Biochemist: The target is the bacterial ribosomal silencing factor RsfS: MESRDLLKIAYKAIEDKKGENIKMIDISQISSIADYFIITEGGNINQIQAIADEVEEQLEKAGASPKHIEGYRNASWILLDYTDIVVHIFAKEDRKFYDLERIWADGIFLEKI

The starting minibinder is: QEEEEEKMLEIAERTKKRAEENFEKAEKRYEEAKEDDDDDDDDADFAKQVLIIFKRLIKLVIKYIKKKKQ

Co-folded model of the target and the binder:
């Protein structure tokens, strides 16, 4: 399965759970750590965890298993590492604080998939 | 070409610097959470998890830069 297919599945899962301010960054030309980041935020711990659960469920149905999952319990920043894509789900304040978009500002930002 | 390669190296160095700055921010936040002794273990655990996430991200960026410099 191609990295773009994984990204499409993650994007739809986030939308289905009402994830906000979805940003996708193609970092494949500036880093070998992944092809894409997808970044979203939720309004509360339950929604943030629900987004992560849906992403994991839909990717599992497509045959993808995560290499690492970090931060699920506190849901301030959940990281789902699928090797070719990395899914980042933030509480709103923590998204501002960690500002991954600044770190990866030289990537190609996608509006839609 | 050589100009494109120099541009890509500059981008990689910029990305590394940004990641290091954010690691320092996360490290400071972790130390502040640790100094609050009447805190729940959950706050300290979260701050520690954030530090682990940034260490992992920075490690991968550094690996990329080393590959490019070769």
């Amino acid at each position: 399965m191609e990295s773009r297919d994984l990204l499409k599945i993650a994007y739809k899962a986030i939308e289905d759970k009402k994830g906000e301010n979805i940003k996708m960054i193609d970092i494949s030309q500036i880093s070998s750590i992944a092809d894409y980041f997808i970044i979203t935020e939720g309004g509360n711990i339950n929604q943030i965890q629900a987004i992560a659960d849906e992403v994991e469920e839909q990717l599992e149905k497509a045959g993808a298993s995560p290499k690492h999952i970090e931060g699920y319990r506190n849901a301030s920043w959940i990281l789902l590492d699928y090797t070719d894509i990395v899914v980042h789900i933030f509480a709103k304040e923590d998204r501002k604080f960690y500002d991954l978009e600044r770190i990866w500002a030289d990537g190609i930002f996608l509006e839609k998939i | 070409q050589e100009e494109e390669e120099e541009k890509m190296l500059e981008i990689a160095e910029r990305t590394k610097k940004r990641a290091e700055e954010n690691f320092e921010k996360a490290e400071k936040r972790y130390e502040e959470a640790k100094e609050d002794d009447d805190d729940d273990d959950d706050d300290a655990d979260f701050a520690k998890q954030v530090l682990i996430i940034f260490k992992r991200l920075i490690k991968l960026v550094i690996k990329y830069i080393k590959k490019k410099k070769q």

Structural biologist: None of these binders has been made or tested; structures and outcomes alike are computed predictions.

Biochemist: Is predicted binding enhanced by I11L/A26F?

Structural biologist: No, diminished. In the binder's first helix, Ile11 rests against the target's Ile30 and Asp106, while Ala26 only grazes its Tyr98. The candidate has no reliable modelled pose, so its contacts can't explain the loss, and neither mutation can be singled out. The starting design remains the parent.

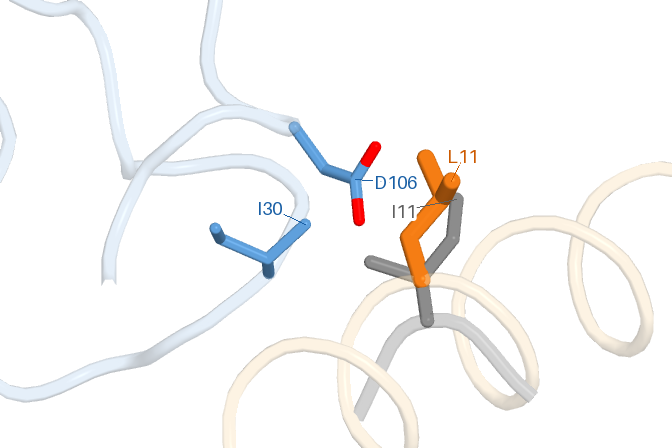
I11L beside the target's Ile30 and Asp106, with the old side chain gray, the new one orange and target residues blue. Throughout, dashed lines are the polar contacts of just the one model drawn; the discussion ignores those that don't recur across predictions.

Biochemist: Is predicted binding better after F46Q/Y64F, or not?

Structural biologist: Far better, and this becomes the parent. Both sit in the second helix. Gln46 lies against the target's Asn74 and Ser76 as Phe46 did, perhaps a better match for those polar neighbors. Tyr64 touched the target's Ile30; without the hydroxyl, Phe64 also reaches Gln29 and Ser31. The binder's Ala12 and Thr15 settle onto Ile30 as Met8 leaves it. Closer packing on this loop may help, but I can't divide the credit between the mutations.

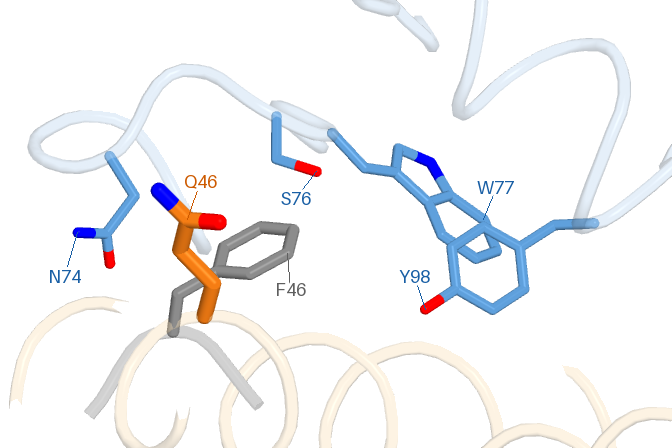
F46Q with the target's Asn74, Ser76, Trp77 and Tyr98.

Biochemist: Which direction does the modelled affinity move with V61L?

Structural biologist: Sharply downward, so Val61 stays. Either side chain touches the target's Trp104 from the second helix. With leucine, though, the binder's Ala12 and Thr15 lose Ile30, and its Ile52 loses Glu70. The longer side chain may wedge the surfaces apart.

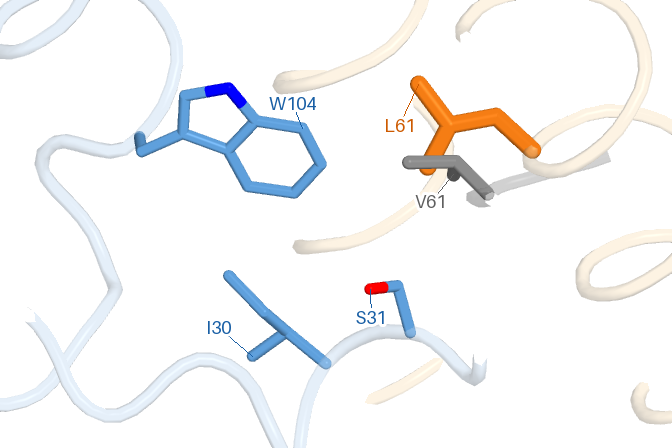
V61L with the target's Ile30, Ser31 and Trp104.

Biochemist: Is predicted binding diminished in the I11K candidate?

Structural biologist: No; it is enhanced, and Lys11 is carried forward. It keeps isoleucine's contacts with the target's Ile30 and Asp106 and adds a hydrogen bond to Gln29. The binder's Phe64 also gains Ser32. Lysine plausibly suits this mixed surface because it offers a long carbon stem with a polar tip.

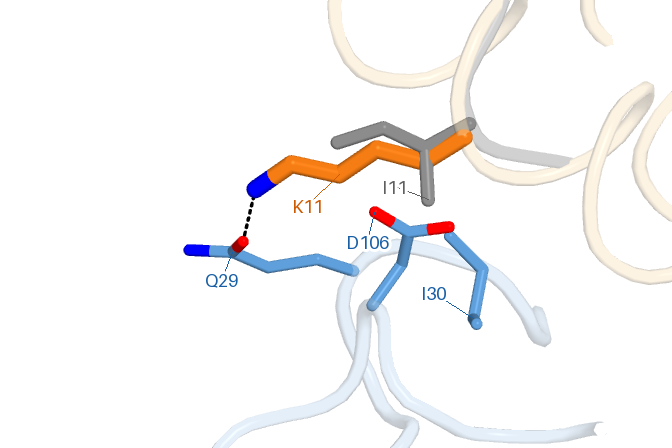
I11K with the target's Gln29, Ile30 and Asp106.

Biochemist: Does A12S reduce the expected affinity?

Structural biologist: Yes, it seems to decrease, so the parent is unchanged. Ala12 nestles against the target's Ile30, whereas serine hydrogen-bonds to that residue's backbone. The binder's Leu60 adds a backbone hydrogen bond with Ser31. These bonds may not repay the cost of taking a hydroxyl out of water and giving up a nonpolar contact.

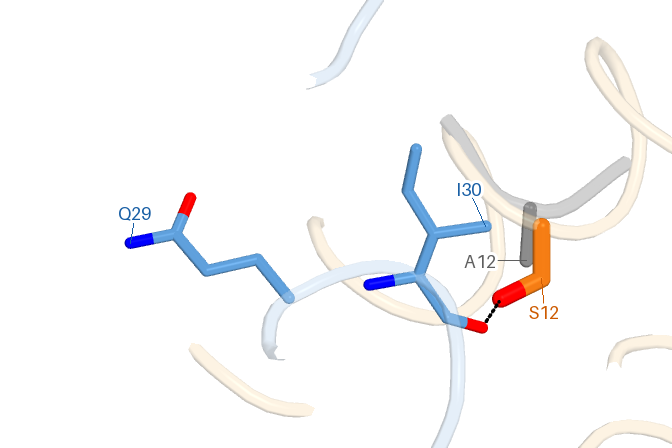
A12S with the target's Gln29 and Ile30.

Biochemist: Rate K11H by the predictions: helps, hurts, or neutral?

Structural biologist: Hurts badly, and Lys11 stays. Histidine still touches the target's Ile30 and Asp106, but hydrogen-bonds to Asp106 instead of Gln29. The binder's Ala12 and Thr15 come off Ile30, and its Arg56 loses a hydrogen bond to His68. The shorter, stiffer side chain may change how the binder seats.

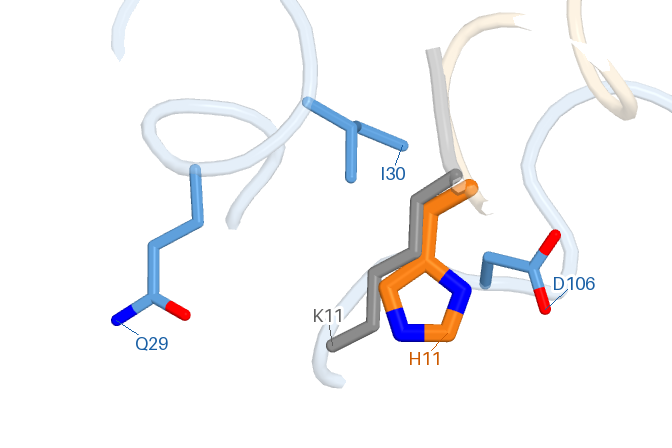
K11H with the target's Gln29, Ile30 and Asp106.

Biochemist: Does K25L enhance predicted binding?

Structural biologist: No, it is essentially unaltered, and the parent keeps Lys25. This first-helix lysine leans on the target's Phe97 and hydrogen-bonds to its backbone. Leucine retains only the packing, which suggests the bond is dispensable or offset by a more hydrophobic contact.

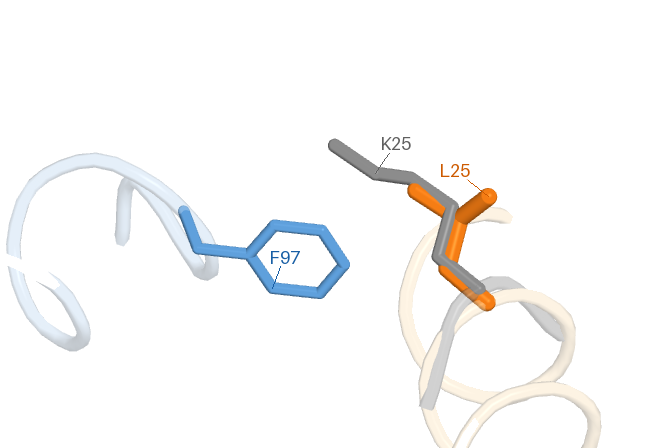
K25L beside the target's Phe97.

Biochemist: Is modelled binding better after M8H/L60S?

Structural biologist: No, it's worse, and neither mutation is kept. His8, in the first helix, preserves methionine's contact with the target's Gln29 and adds a hydrogen bond to it. Leu60, in the second, covers the target's Ile33 and Phe37; serine still touches Ile33 and hydrogen-bonds to Ser32 and the Ile33 backbone, but leaves Phe37. The binder's Leu57 also shifts from Phe37 to Ile33. Lost hydrophobic cover could outweigh the new bonds, though either mutation may be responsible.

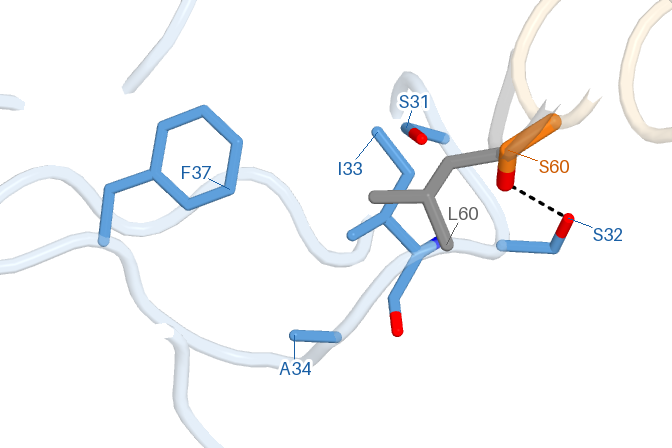
L60S with the target's Ser31, Ser32, Ile33, Ala34 and Phe37.

Biochemist: Which way does predicted affinity go with F64R?

Structural biologist: Steeply downward, so Phe64 stays. Its ring spans the target's loop from Gln29 to Ser32. Arginine instead touches Thr83, hydrogen-bonds to the Ile33 backbone and forms a salt bridge with Asp81, while the binder's Ala12 loses Ile30. The new polar contacts apparently can't replace a ring lying on that loop.

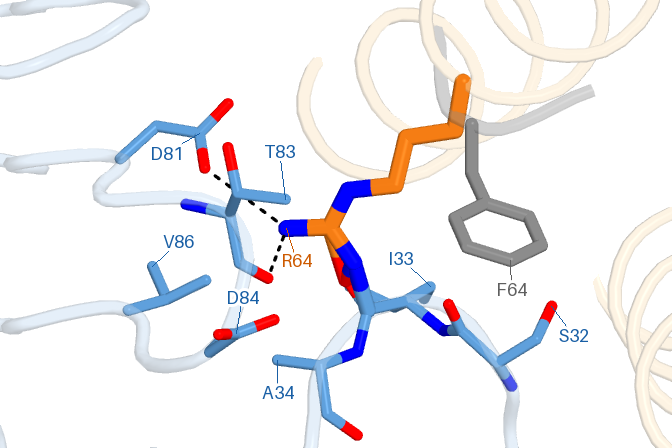
F64R, with the old binder overlaid on the new pose, near the target's Ser32, Ile33, Asp81 and Thr83.

Biochemist: Is predicted binding diminished with I52N/V61W?

Structural biologist: Yes, greatly, and both are dropped. Second-helix position 52 only brushes the target's Glu70 either way. Trp61 keeps valine's contact with Trp104 and extends to Ser31 and Ile33. The binder's Gln49 gains a hydrogen bond to Asn74, and its Arg56 a salt bridge with Asp81, but Arg56 loses its His68 hydrogen bond and Glu70 packing, and Thr15 leaves Ile30. Crowding at 61 would fit the leucine result, although Asn52 may contribute.

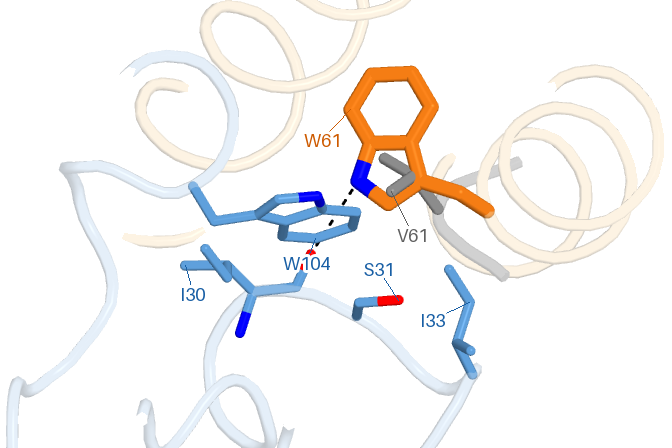
V61W with the target's Ile30, Ser31, Ile33 and Trp104.

Biochemist: Does A12Q/F64K lower the computed affinity?

Structural biologist: Yes, it appears to fall, and the parent stands. Gln12 keeps alanine's contact with the target's Ile30 and hydrogen-bonds to its backbone. Lys64 retains only Ser32 from the stretch that phenylalanine covered. The binder's Leu60 gains Trp104 and a backbone hydrogen bond with Ser31. Polar replacements at each position have already lowered predicted binding on their own, so either could matter here.

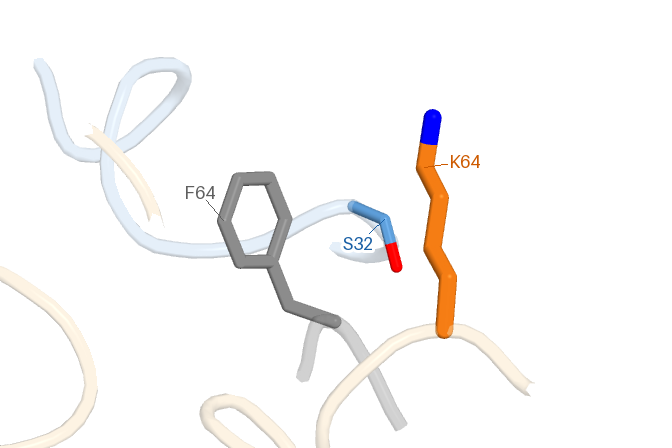
F64K, with the old binder overlaid on the new pose, beside the target's Ser32.

Biochemist: In the model, does V61M help, hurt, or do neither?

Structural biologist: It hurts a great deal, so valine stays. Methionine still meets the target's Trp104, but the binder's Thr15 loses Ile30, Arg56 no longer packs against Glu70, and Leu57 swaps Phe37 for Ile33. Every larger residue tried at 61 accompanies the loss of that Thr15 contact, suggesting there is little spare room even for a flexible chain.

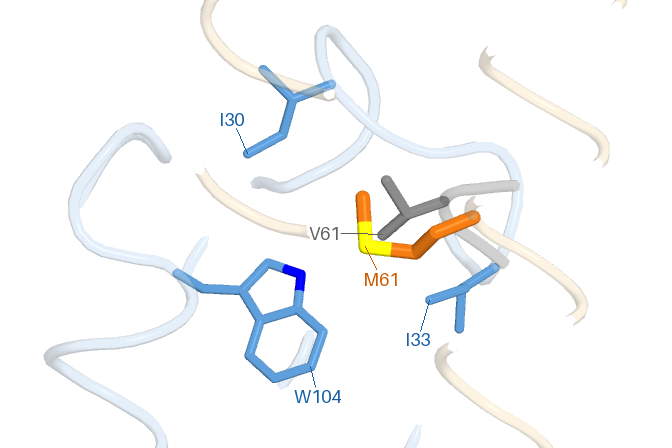
V61M with the target's Ile30, Ile33 and Trp104.

Biochemist: Is binding expected to be enhanced by I53Y?

Structural biologist: No, strongly diminished, and Ile53 stays. From the second helix, it fits against Glu70, Trp77 and Leu79 on the target's strands. Tyrosine keeps the latter pair but loses Glu70. Despite gains elsewhere, such as the binder's Phe54 reaching Leu100, Ala12 and Thr15 lose Ile30, and Thr15 also loses Ile103. The ring may be too bulky to let both helices seat.

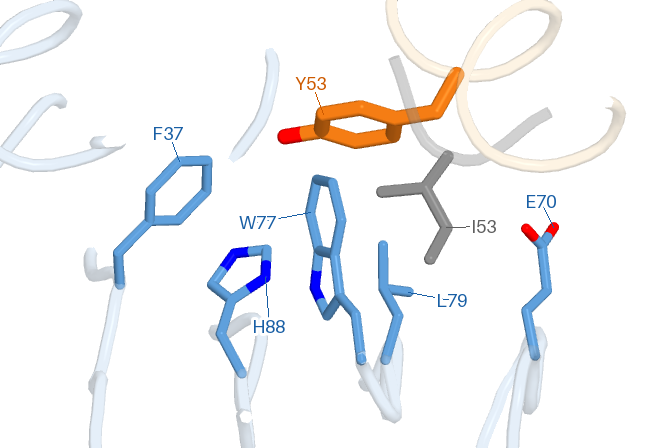
I53Y with the target's Phe37, Glu70, Trp77, Leu79 and His88.

Biochemist: Is predicted binding better after T15K, or not?

Structural biologist: Much worse, so Thr15 stays. It tucks against the target's Ile30, Ile103 and Trp104. The candidate yields no trustworthy pose, so I can only infer that a long, charged side chain fits poorly among those hydrophobic residues.

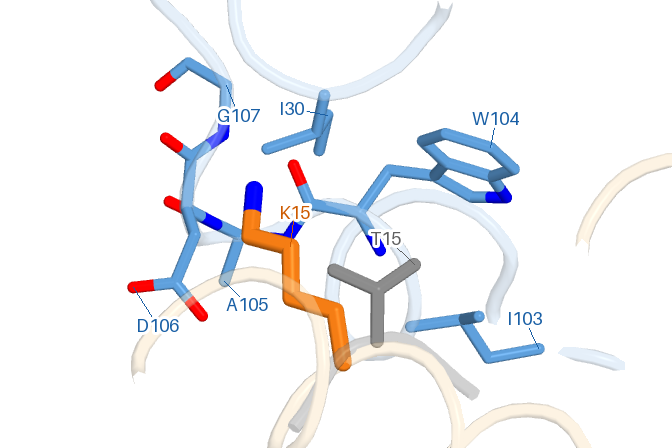
T15K, overlaid on the parent's pose, near the target's Ile30, Ile103, Trp104 and Asp106.

Biochemist: Where does the modelled affinity move with N22Y?

Structural biologist: Upward, making this the parent. Asn22, in the first helix, touches the target's Ile103 and hydrogen-bonds to the Tyr98 backbone. Tyrosine gives up that bond but lies across Tyr98, Asp99, Arg102 and Ile103, and the binder's Arg18 gains a hydrogen bond to the Arg102 backbone. This patch seems to have room for a ring and to reward the broader coverage.

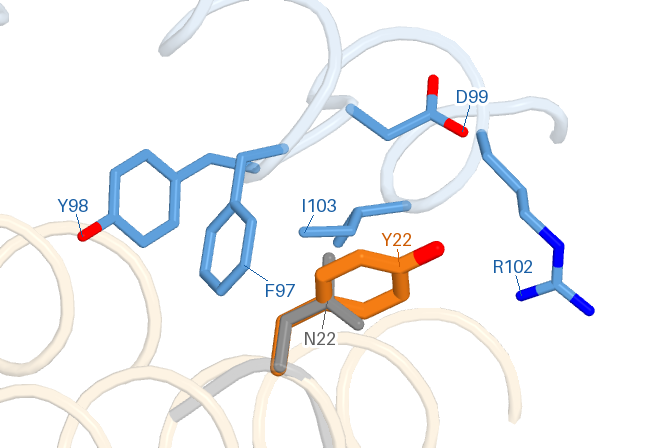
N22Y with the target's Phe97, Tyr98, Asp99, Arg102 and Ile103.

Biochemist: Is predicted binding diminished in the R18I candidate?

Structural biologist: No, it is about the same, and Arg18 is retained. This first-helix arginine packs against the target's Arg102 and Ile103, hydrogen-bonds to their backbones and forms a salt bridge with Asp106. Isoleucine keeps only the Ile103 packing, and the binder's Lys11 loses its bond to Gln29. Removing a positive charge from beside Arg102 may offset those losses.

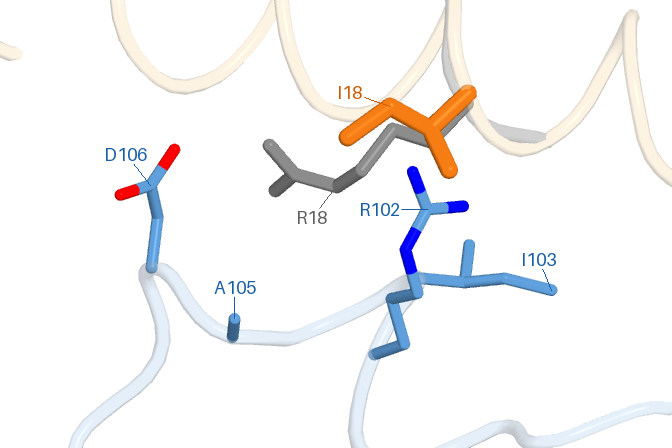
R18I with the target's Arg102, Ile103, Ala105 and Asp106.

Biochemist: Which design comes out best overall?

Structural biologist: The one carrying I11K/N22Y/F46Q/Y64F, predicted to bind far better than the start, with a confidently modelled interface: QEEEEEKMLEKAERTKKRAEEYFEKAEKRYEEAKEDDDDDDDDADQAKQVLIIFKRLIKLVIKFIKKKKQ

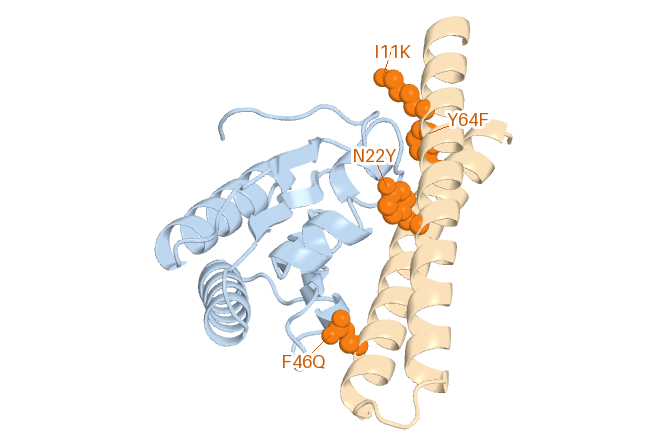
The final complex, with the target pale blue, the binder pale orange and side chains that differ from the start as orange spheres.

Biochemist: What does this target want from a binder?

Structural biologist: The predictions favor close packing around its Ile30 loop, Ile103 and Trp104. On the binder, that means compact Ala12, Thr15 and Val61, with Phe64 along the loop and flexible Lys11 reaching the target's Gln29. An aromatic ring at binder position 22 suits the patch from Tyr98 to Ile103.

The binder's Val50, Ile53, Phe54 and Leu57 gather around the target's Trp77, and Leu60 covers Ile33 and Phe37, though of these only position 53 is varied alone. Binder Arg14, Arg29, Asp42 and Arg56 form salt bridges whose value is not probed, Gln46 has support only alongside Phe64, and positions 18 and 25 tolerate the aliphatic replacements tried.

The predictions argue against extra bulk at binder positions 53 and 61, histidine at 11, lysine at 15, and trading the packing at 12 or 64 for hydrogen bonds or a salt bridge.